Biochemist: The target is a Penicillium protein annotated as containing an N-terminal domain of NACHT and P-loop NTPases: MDPLAAIGVAGNIITFIDFSYKIFKGIDEVLTTATGMTQANENLSHLAKDFRSVTEDLVSDIIPRTENEKQLCHLATECRTLASRIIQVLESLKLGDDKSAWQGMKVKFQSKKKEKEVESLERQLKGYQSELLIHLQVMFRYLRATKSVGL

The starting design is a 66-residue minibinder: MTEEEFLKKMIKFIGYNPSPEDIEAMKEFYELFTDENLLKFLKLVKKGGKLMFELMKKVIEEEKKK

The predicted pose of the binder on its target:
Amino acid sequence: MDPLAAIGVAGNIITFIDFSYKIFKGIDEVLTTATGMTQANENLSHLAKDFRSVTEDLVSDIIPRTENEKQLCHLATECRTLASRIIQVLESLKLGDDKSAWQGMKVKFQSKKKEKEVESLERQLKGYQSELLIHLQVMFRYLRATKSVGL
Amino acid sequence: MTEEEFLKKMIKFIGYNPSPEDIEAMKEFYELFTDENLLKFLKLVKKGGKLMFELMKKVIEEEKKK
């Protein structure tokens, strides 16, 4: 029984969650600053590139042996699905090299719809964080219990 | 690993100045685990930083409410 696999998966999920909060903040900055968005777009573009690497780490070659490991691997899969939706939002924000007033109005309407979509994604992410907490409790009990054996 | 070494690594990995309550939680983690499991725990915190530490503090609090 090797808890290192579970630690690795849990760590990758945490890294994804932490980075996703940074992405949500970056998206909010793009959606709420209508003019001079070139710097915000560049910042978000850099985050998006790093985000793809983070989501690839959610792929696990581990064959889960315990129920906790099975649930962690399932959670990682759910996080990959959420990542795909976040990437779709990021791709939709790369549109609009137009300089017209019409493009500004389209961004404003898209911002309200995108804000609701981002709120839904963030709520889902917070749900995954709560699920991870349950699995961390199981890992904690395991790590604590092995202390008495290691005497 | 000594408690001092463990605390230094934890503070480095969380990336902020810990409160006295944070330090007490770190000391509690130190006393709960074998040296091998302390290293595994440090790997978690290194990878997850502040968020992992906050979650593990919640774990301790939930375990105390039994």

Where do they meet?

Structural biologist: On a helical face of the target, where L4, I7, I14, L133, L136, F140 and L143 form a hydrophobic surface bordered by D18, R141, R144 and K147. The binder covers it with helices 2 to 4 and a loop. Residues I mention from 28 to 66 are the binder's, and all others are the target's. The structures are models, and the effects on binding are predicted from them, not measured.

Biochemist: What happens with K40L, L55F, M56L and V59A?

Structural biologist: K40, in helix 3, rests on target L4 and I7, while the other three line helix 4 around L136. Predicted affinity falls, so the start remains the working design. The variant has no reliable pose from which to single out a cause.

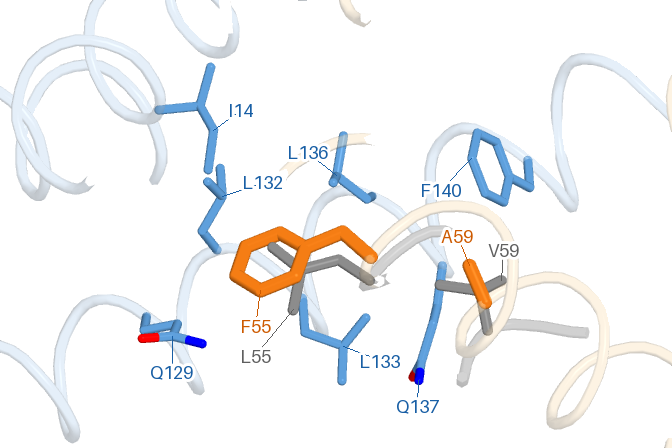
L55F and V59A near target L133, L136 and F140, with old side chains gray, new ones orange and target residues blue. Here and below, any dashes link polar atoms that lie close in one sampled model; only those that persist from model to model count as bonds in the text.

Biochemist: And L55F with K64L?

Structural biologist: L55 touches target Q129, L133 and L136; K64, late in helix 4, has no steady partner. The pair is predicted to diminish binding and is dropped. F55 reaches I14 and L132, but M56 and V59 lose L136, so the ring may crowd its neighbors. L64 finds no stable contact.

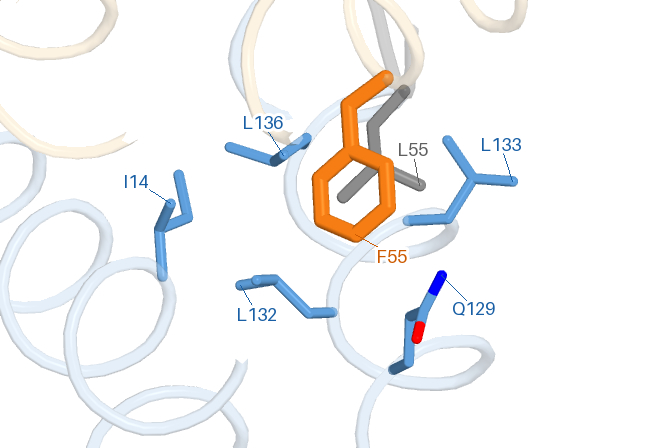
L55F among target I14, Q129, L132, L133 and L136.

Biochemist: How about K40E, G48A, K58T and E63I?

Structural biologist: K40 lies on L4 and I7, G48 grazes I14, K58 leans on L133, and E63 forms salt bridges with R141 and R144. Predicted affinity falls sharply, and the pose is uncertain. Removing the acid beside two arginines is one plausible cause among several.

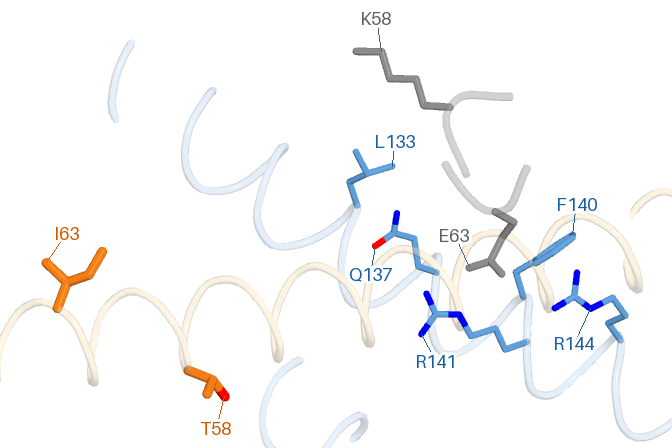
E63I and K58T, overlaid on the earlier pose, near target L133, R141 and R144.

Biochemist: What about just L55F and V59A?

Structural biologist: They sit a turn apart, sharing target L136, with V59 also against Q137 and F140. Together they are predicted to boost binding, and both enter the working design. F55 spans I14, Q129, L132, L133 and L136, while A59 keeps L136 and F140. A smaller neighbor may let the ring settle, though neither change is tested alone.

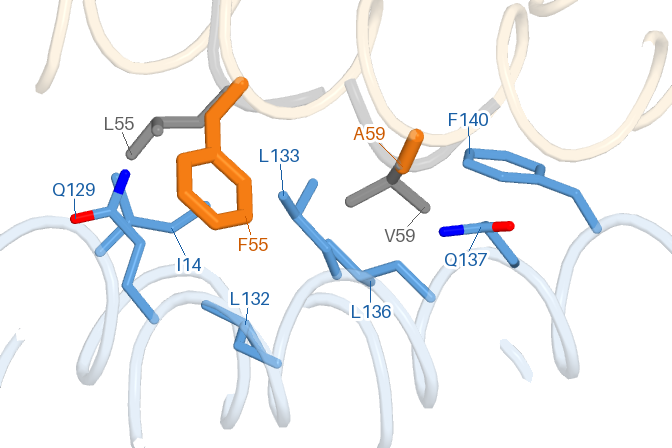
L55F and V59A near target I14, L136 and F140, with the old binder overlaid on the new pose.

Biochemist: What do F29L and L39E do?

Structural biologist: F29, in helix 2, packs against target F140; L39, in helix 3, makes no lasting target contact. Predicted affinity falls a long way. L29 still meets F140, but F55 loses L136. A charge at 39 might disturb the binder's own packing, though the two effects can't be separated.

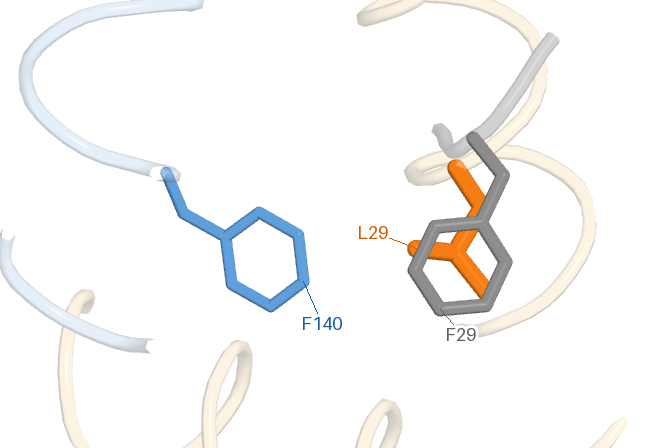
F29L beside target F140.

Biochemist: And L32I alone?

Structural biologist: L32, in helix 2, lies against target L143 and R144. Predicted affinity is essentially unchanged, so leucine stays. Isoleucine keeps R144 and trades L143 for F140, apparently an even exchange of hydrophobic contacts.

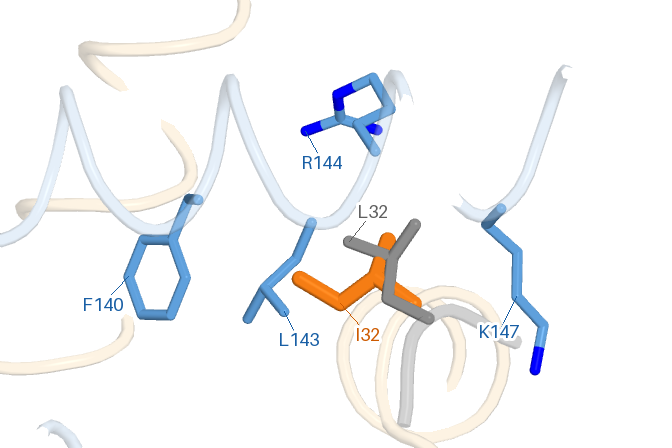
L32I near target F140, L143, R144 and K147.

Biochemist: Suppose we take E31Q, E36K, K47P and F55L.

Structural biologist: E31 has a backbone hydrogen bond to target K147, E36 brushes L4, K47 pairs with the binder's own D57, and F55 sits in its hydrophobic patch. The set is predicted to diminish binding greatly. Q31 keeps its bond and K36 has no steady partner, while L55 holds only I14 and Q129. Lost packing could contribute, as could proline, which removes an internal salt bridge and can distort helix 3.

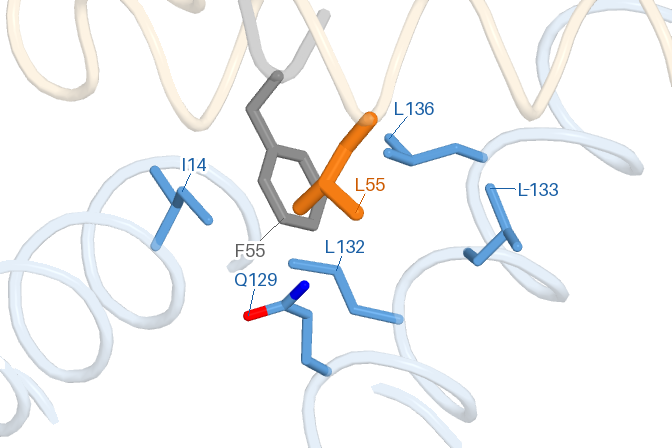
F55L among target I14, Q129, L132, L133 and L136.

Biochemist: What does K40F do by itself?

Structural biologist: K40 now rests on target L4. With phenylalanine, predicted affinity falls steeply. The ring touches both L4 and I7, but F33 loses I7, N37 loses L4 and L32 loses L143. It seems to gain its contact by displacing its neighbors.

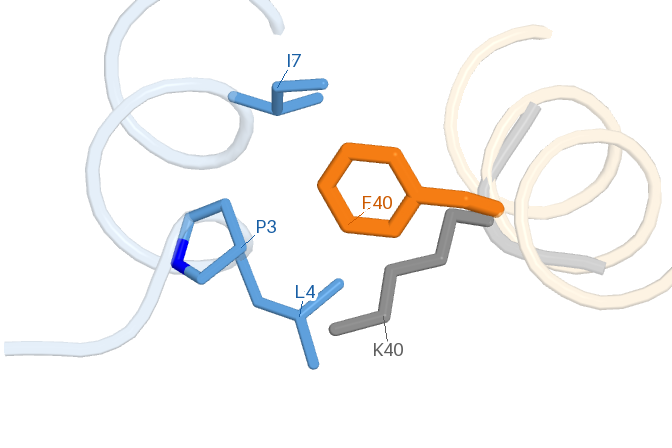
K40F near target P3, L4 and I7, with the old binder overlaid on the new pose.

Biochemist: And L51N?

Structural biologist: L51, early in helix 4, presses against target D18. Predicted affinity rises, and N51 joins the working design. Its amide hydrogen-bonds to D18, probably suiting the carboxylate better than a hydrocarbon does. Elsewhere, N37 gains a hydrogen bond to the L4 backbone, and E63 and K64 pack against R144.

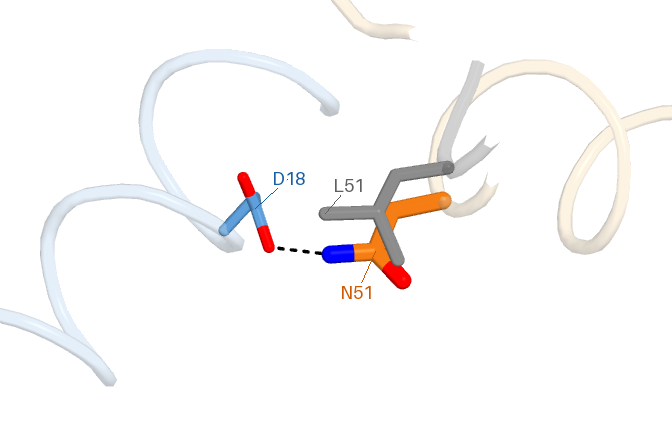
L51N beside target D18.

Biochemist: How does E63D fare?

Structural biologist: E63 contacts target Q137, F140, R141 and R144, forming a salt bridge with R144. Shortening it is predicted to diminish binding, so glutamate stays. Aspartate pairs with both arginines but no longer reaches F140, which suggests that length matters here as well as charge.

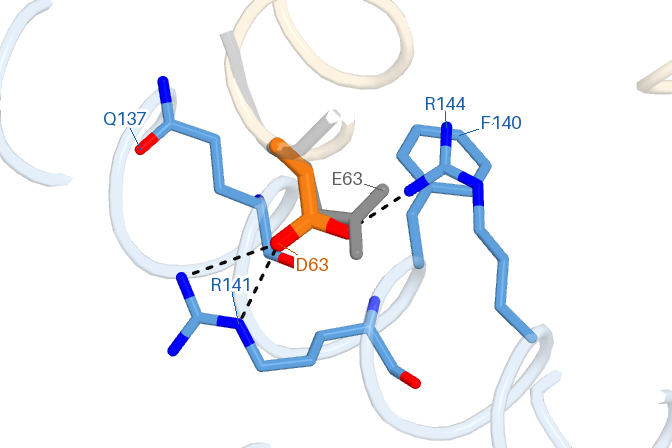
E63D near target Q137, F140, R141 and R144.

Biochemist: What about F55L with E63M?

Structural biologist: F55 covers the patch around target L136, and E63 pairs with R144. There is a large fall in predicted affinity. L55 gives up Q129 and L133. M63 lies against F140 and both arginines but cannot form a salt bridge, and E28 loses its own bridge to R144. Poorer packing and lost charge pairing may both count.

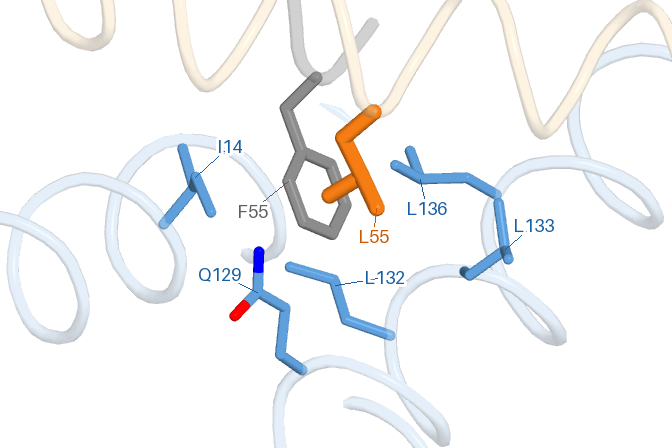
F55L near target I14, Q129, L132, L133 and L136.

Biochemist: And E62K with K64L?

Structural biologist: These flank E63, with E62 touching target Q137 and K64 touching R144. The pair is predicted to diminish binding markedly. K62 keeps Q137, but L64 has no stable partner, and E63 stops packing against Q137, F140 and R144. Reversing a charge near the target's arginines may unsettle this end of the helix.

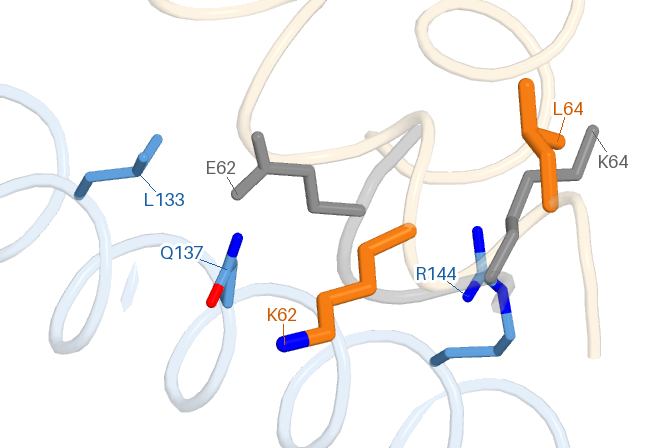
E62K and K64L near target L133, Q137 and R144.

Biochemist: Consider E28W, L32E, F33Y and K66V.

Structural biologist: E28 pairs with target R144, L32 touches R144 and K147, and F33, in the loop, lies on I7, F140 and L143. Terminal K66 sits near the like-charged R141. Predicted affinity falls. The pose shifts: W28 packs on R144, E32 takes over the salt bridge, Y33 hydrogen-bonds to the F140 backbone, and V66 has no steady contact. Those new bonds may not repay N37's loss of L4 and I7.

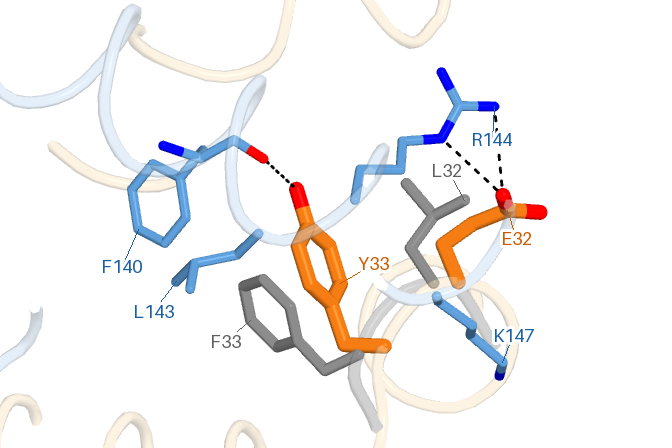
F33Y and L32E near target F140, L143, R144 and K147, with the old binder overlaid on the new pose.

Biochemist: What about M52L, F55L, A59I and K66V?

Structural biologist: The first three line helix 4, with M52 on target G11 and I14, F55 around L136, and A59 on L136 and F140; K66 is near R141. Predicted affinity falls heavily. No dependable pose emerges, so it is only a guess that shrinking 55 while enlarging 59 spoils the fit.

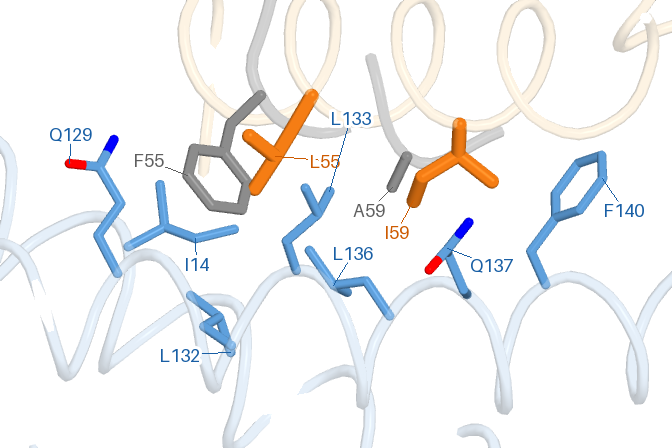
F55L and A59I near target I14, L133, L136 and F140.

Biochemist: And F29L, E31D, M52F and K64L?

Structural biologist: F29 meets target F140, E31 skims K147, M52 covers G11 and I14, and K64 touches R144. This combination is predicted to boost binding, and all four pass into the working design. F52 adds I7, D31 makes a backbone hydrogen bond to K147, and L29 and L64 keep their predecessors' partners. Glycine has no side chain, so G11 plausibly leaves room for a ring. Still, no change is isolated, and F29L and K64L also appear in variants that fare worse.

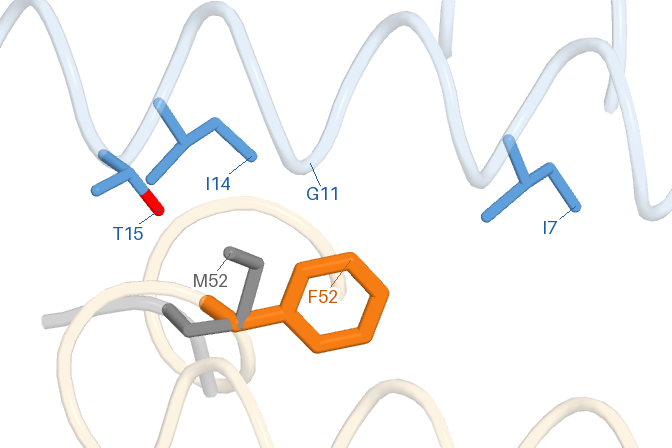
M52F near target I7, G11, I14 and T15.

Biochemist: What does M56L do on its own?

Structural biologist: M56, in helix 4, contacts target L136. Predicted affinity falls, and methionine stays. Leucine adds F140, but neighboring F55 loses I17. An unbranched, flexible chain may fit better between the nearby rings, though the contacts don't settle it.

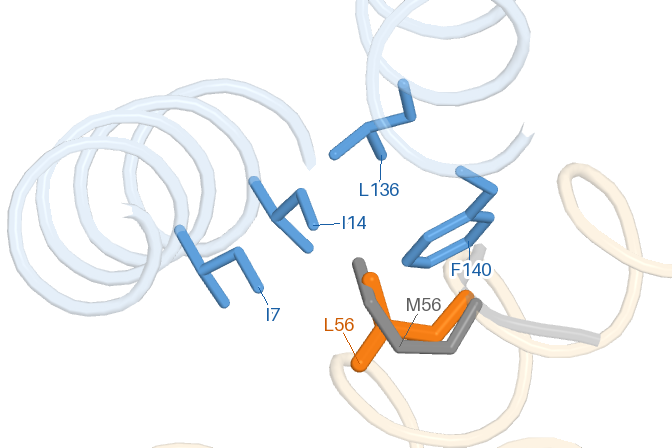
M56L near target I7, I14, L136 and F140.

Biochemist: And L32S, F33T, T34N and E63Q?

Structural biologist: L32 covers target F140, L143 and R144, F33 covers L4, I7 and L143, T34 grazes K147, and E63 pairs with both arginines. These changes are predicted to diminish binding severely. The model yields no trustworthy pose, but stripping two hydrophobic side chains and an acid together is a likely cause.

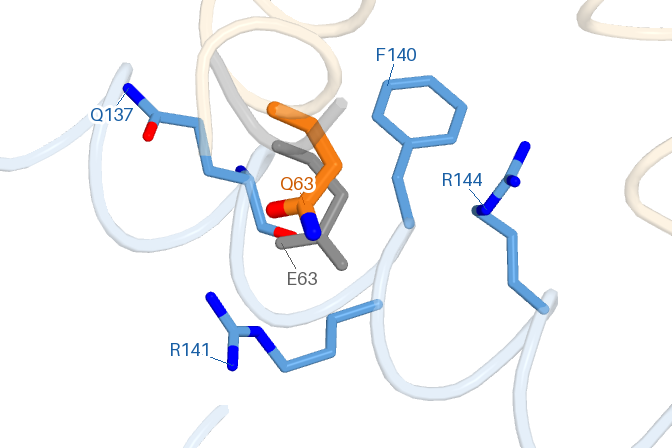
E63Q near target Q137, F140, R141 and R144.

Biochemist: Which design comes out best overall?

Structural biologist: The one carrying F29L, E31D, L51N, M52F, L55F, V59A and K64L. Its modelled interface is confident, and its predicted affinity is far above the start's. Its sequence is: MTEEEFLKKMIKFIGYNPSPEDIEAMKELYDLFTDENLLKFLKLVKKGGKNFFEFMKKAIEEELKK

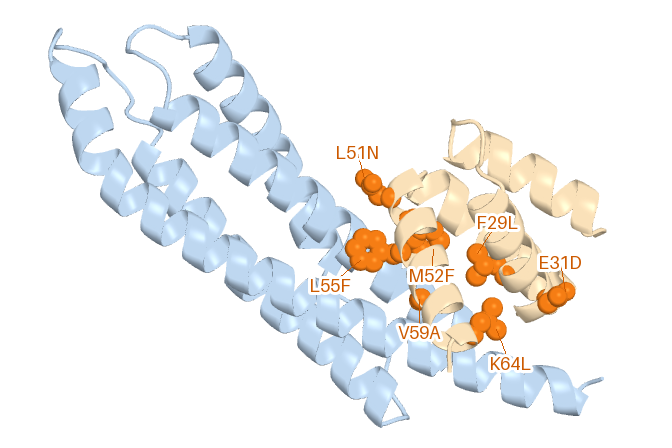
The final complex, with the target pale blue, the binder pale orange and side chains that differ from the start as orange spheres.

Biochemist: So what does this target want from a binder?

Structural biologist: The predictions favor a hydrophobic helix face with carefully matched sizes: F52 over target I7, G11 and I14, F55 between I14 and L136, flexible M56, and small A59 against L136 and F140. The support for F52, F55 and A59 comes from combined changes. Leucine or isoleucine at 32, with F33 beside it, covers the adjoining hydrophobic surface.

At the edges, they favor polar partners: N51 to hydrogen-bond with D18, a full-length glutamate at 63 for R141 and R144, and K40, which in the final model lies along L4 and pairs with D2.

They disfavor phenylalanine at 40, leucine at 56 and aspartate at 63, each tested alone. Less certainly, they argue against removing the charge at 63, returning 55 to leucine, or making 32 and 33 polar. An added contact is a poor guide if the neighbors lose theirs.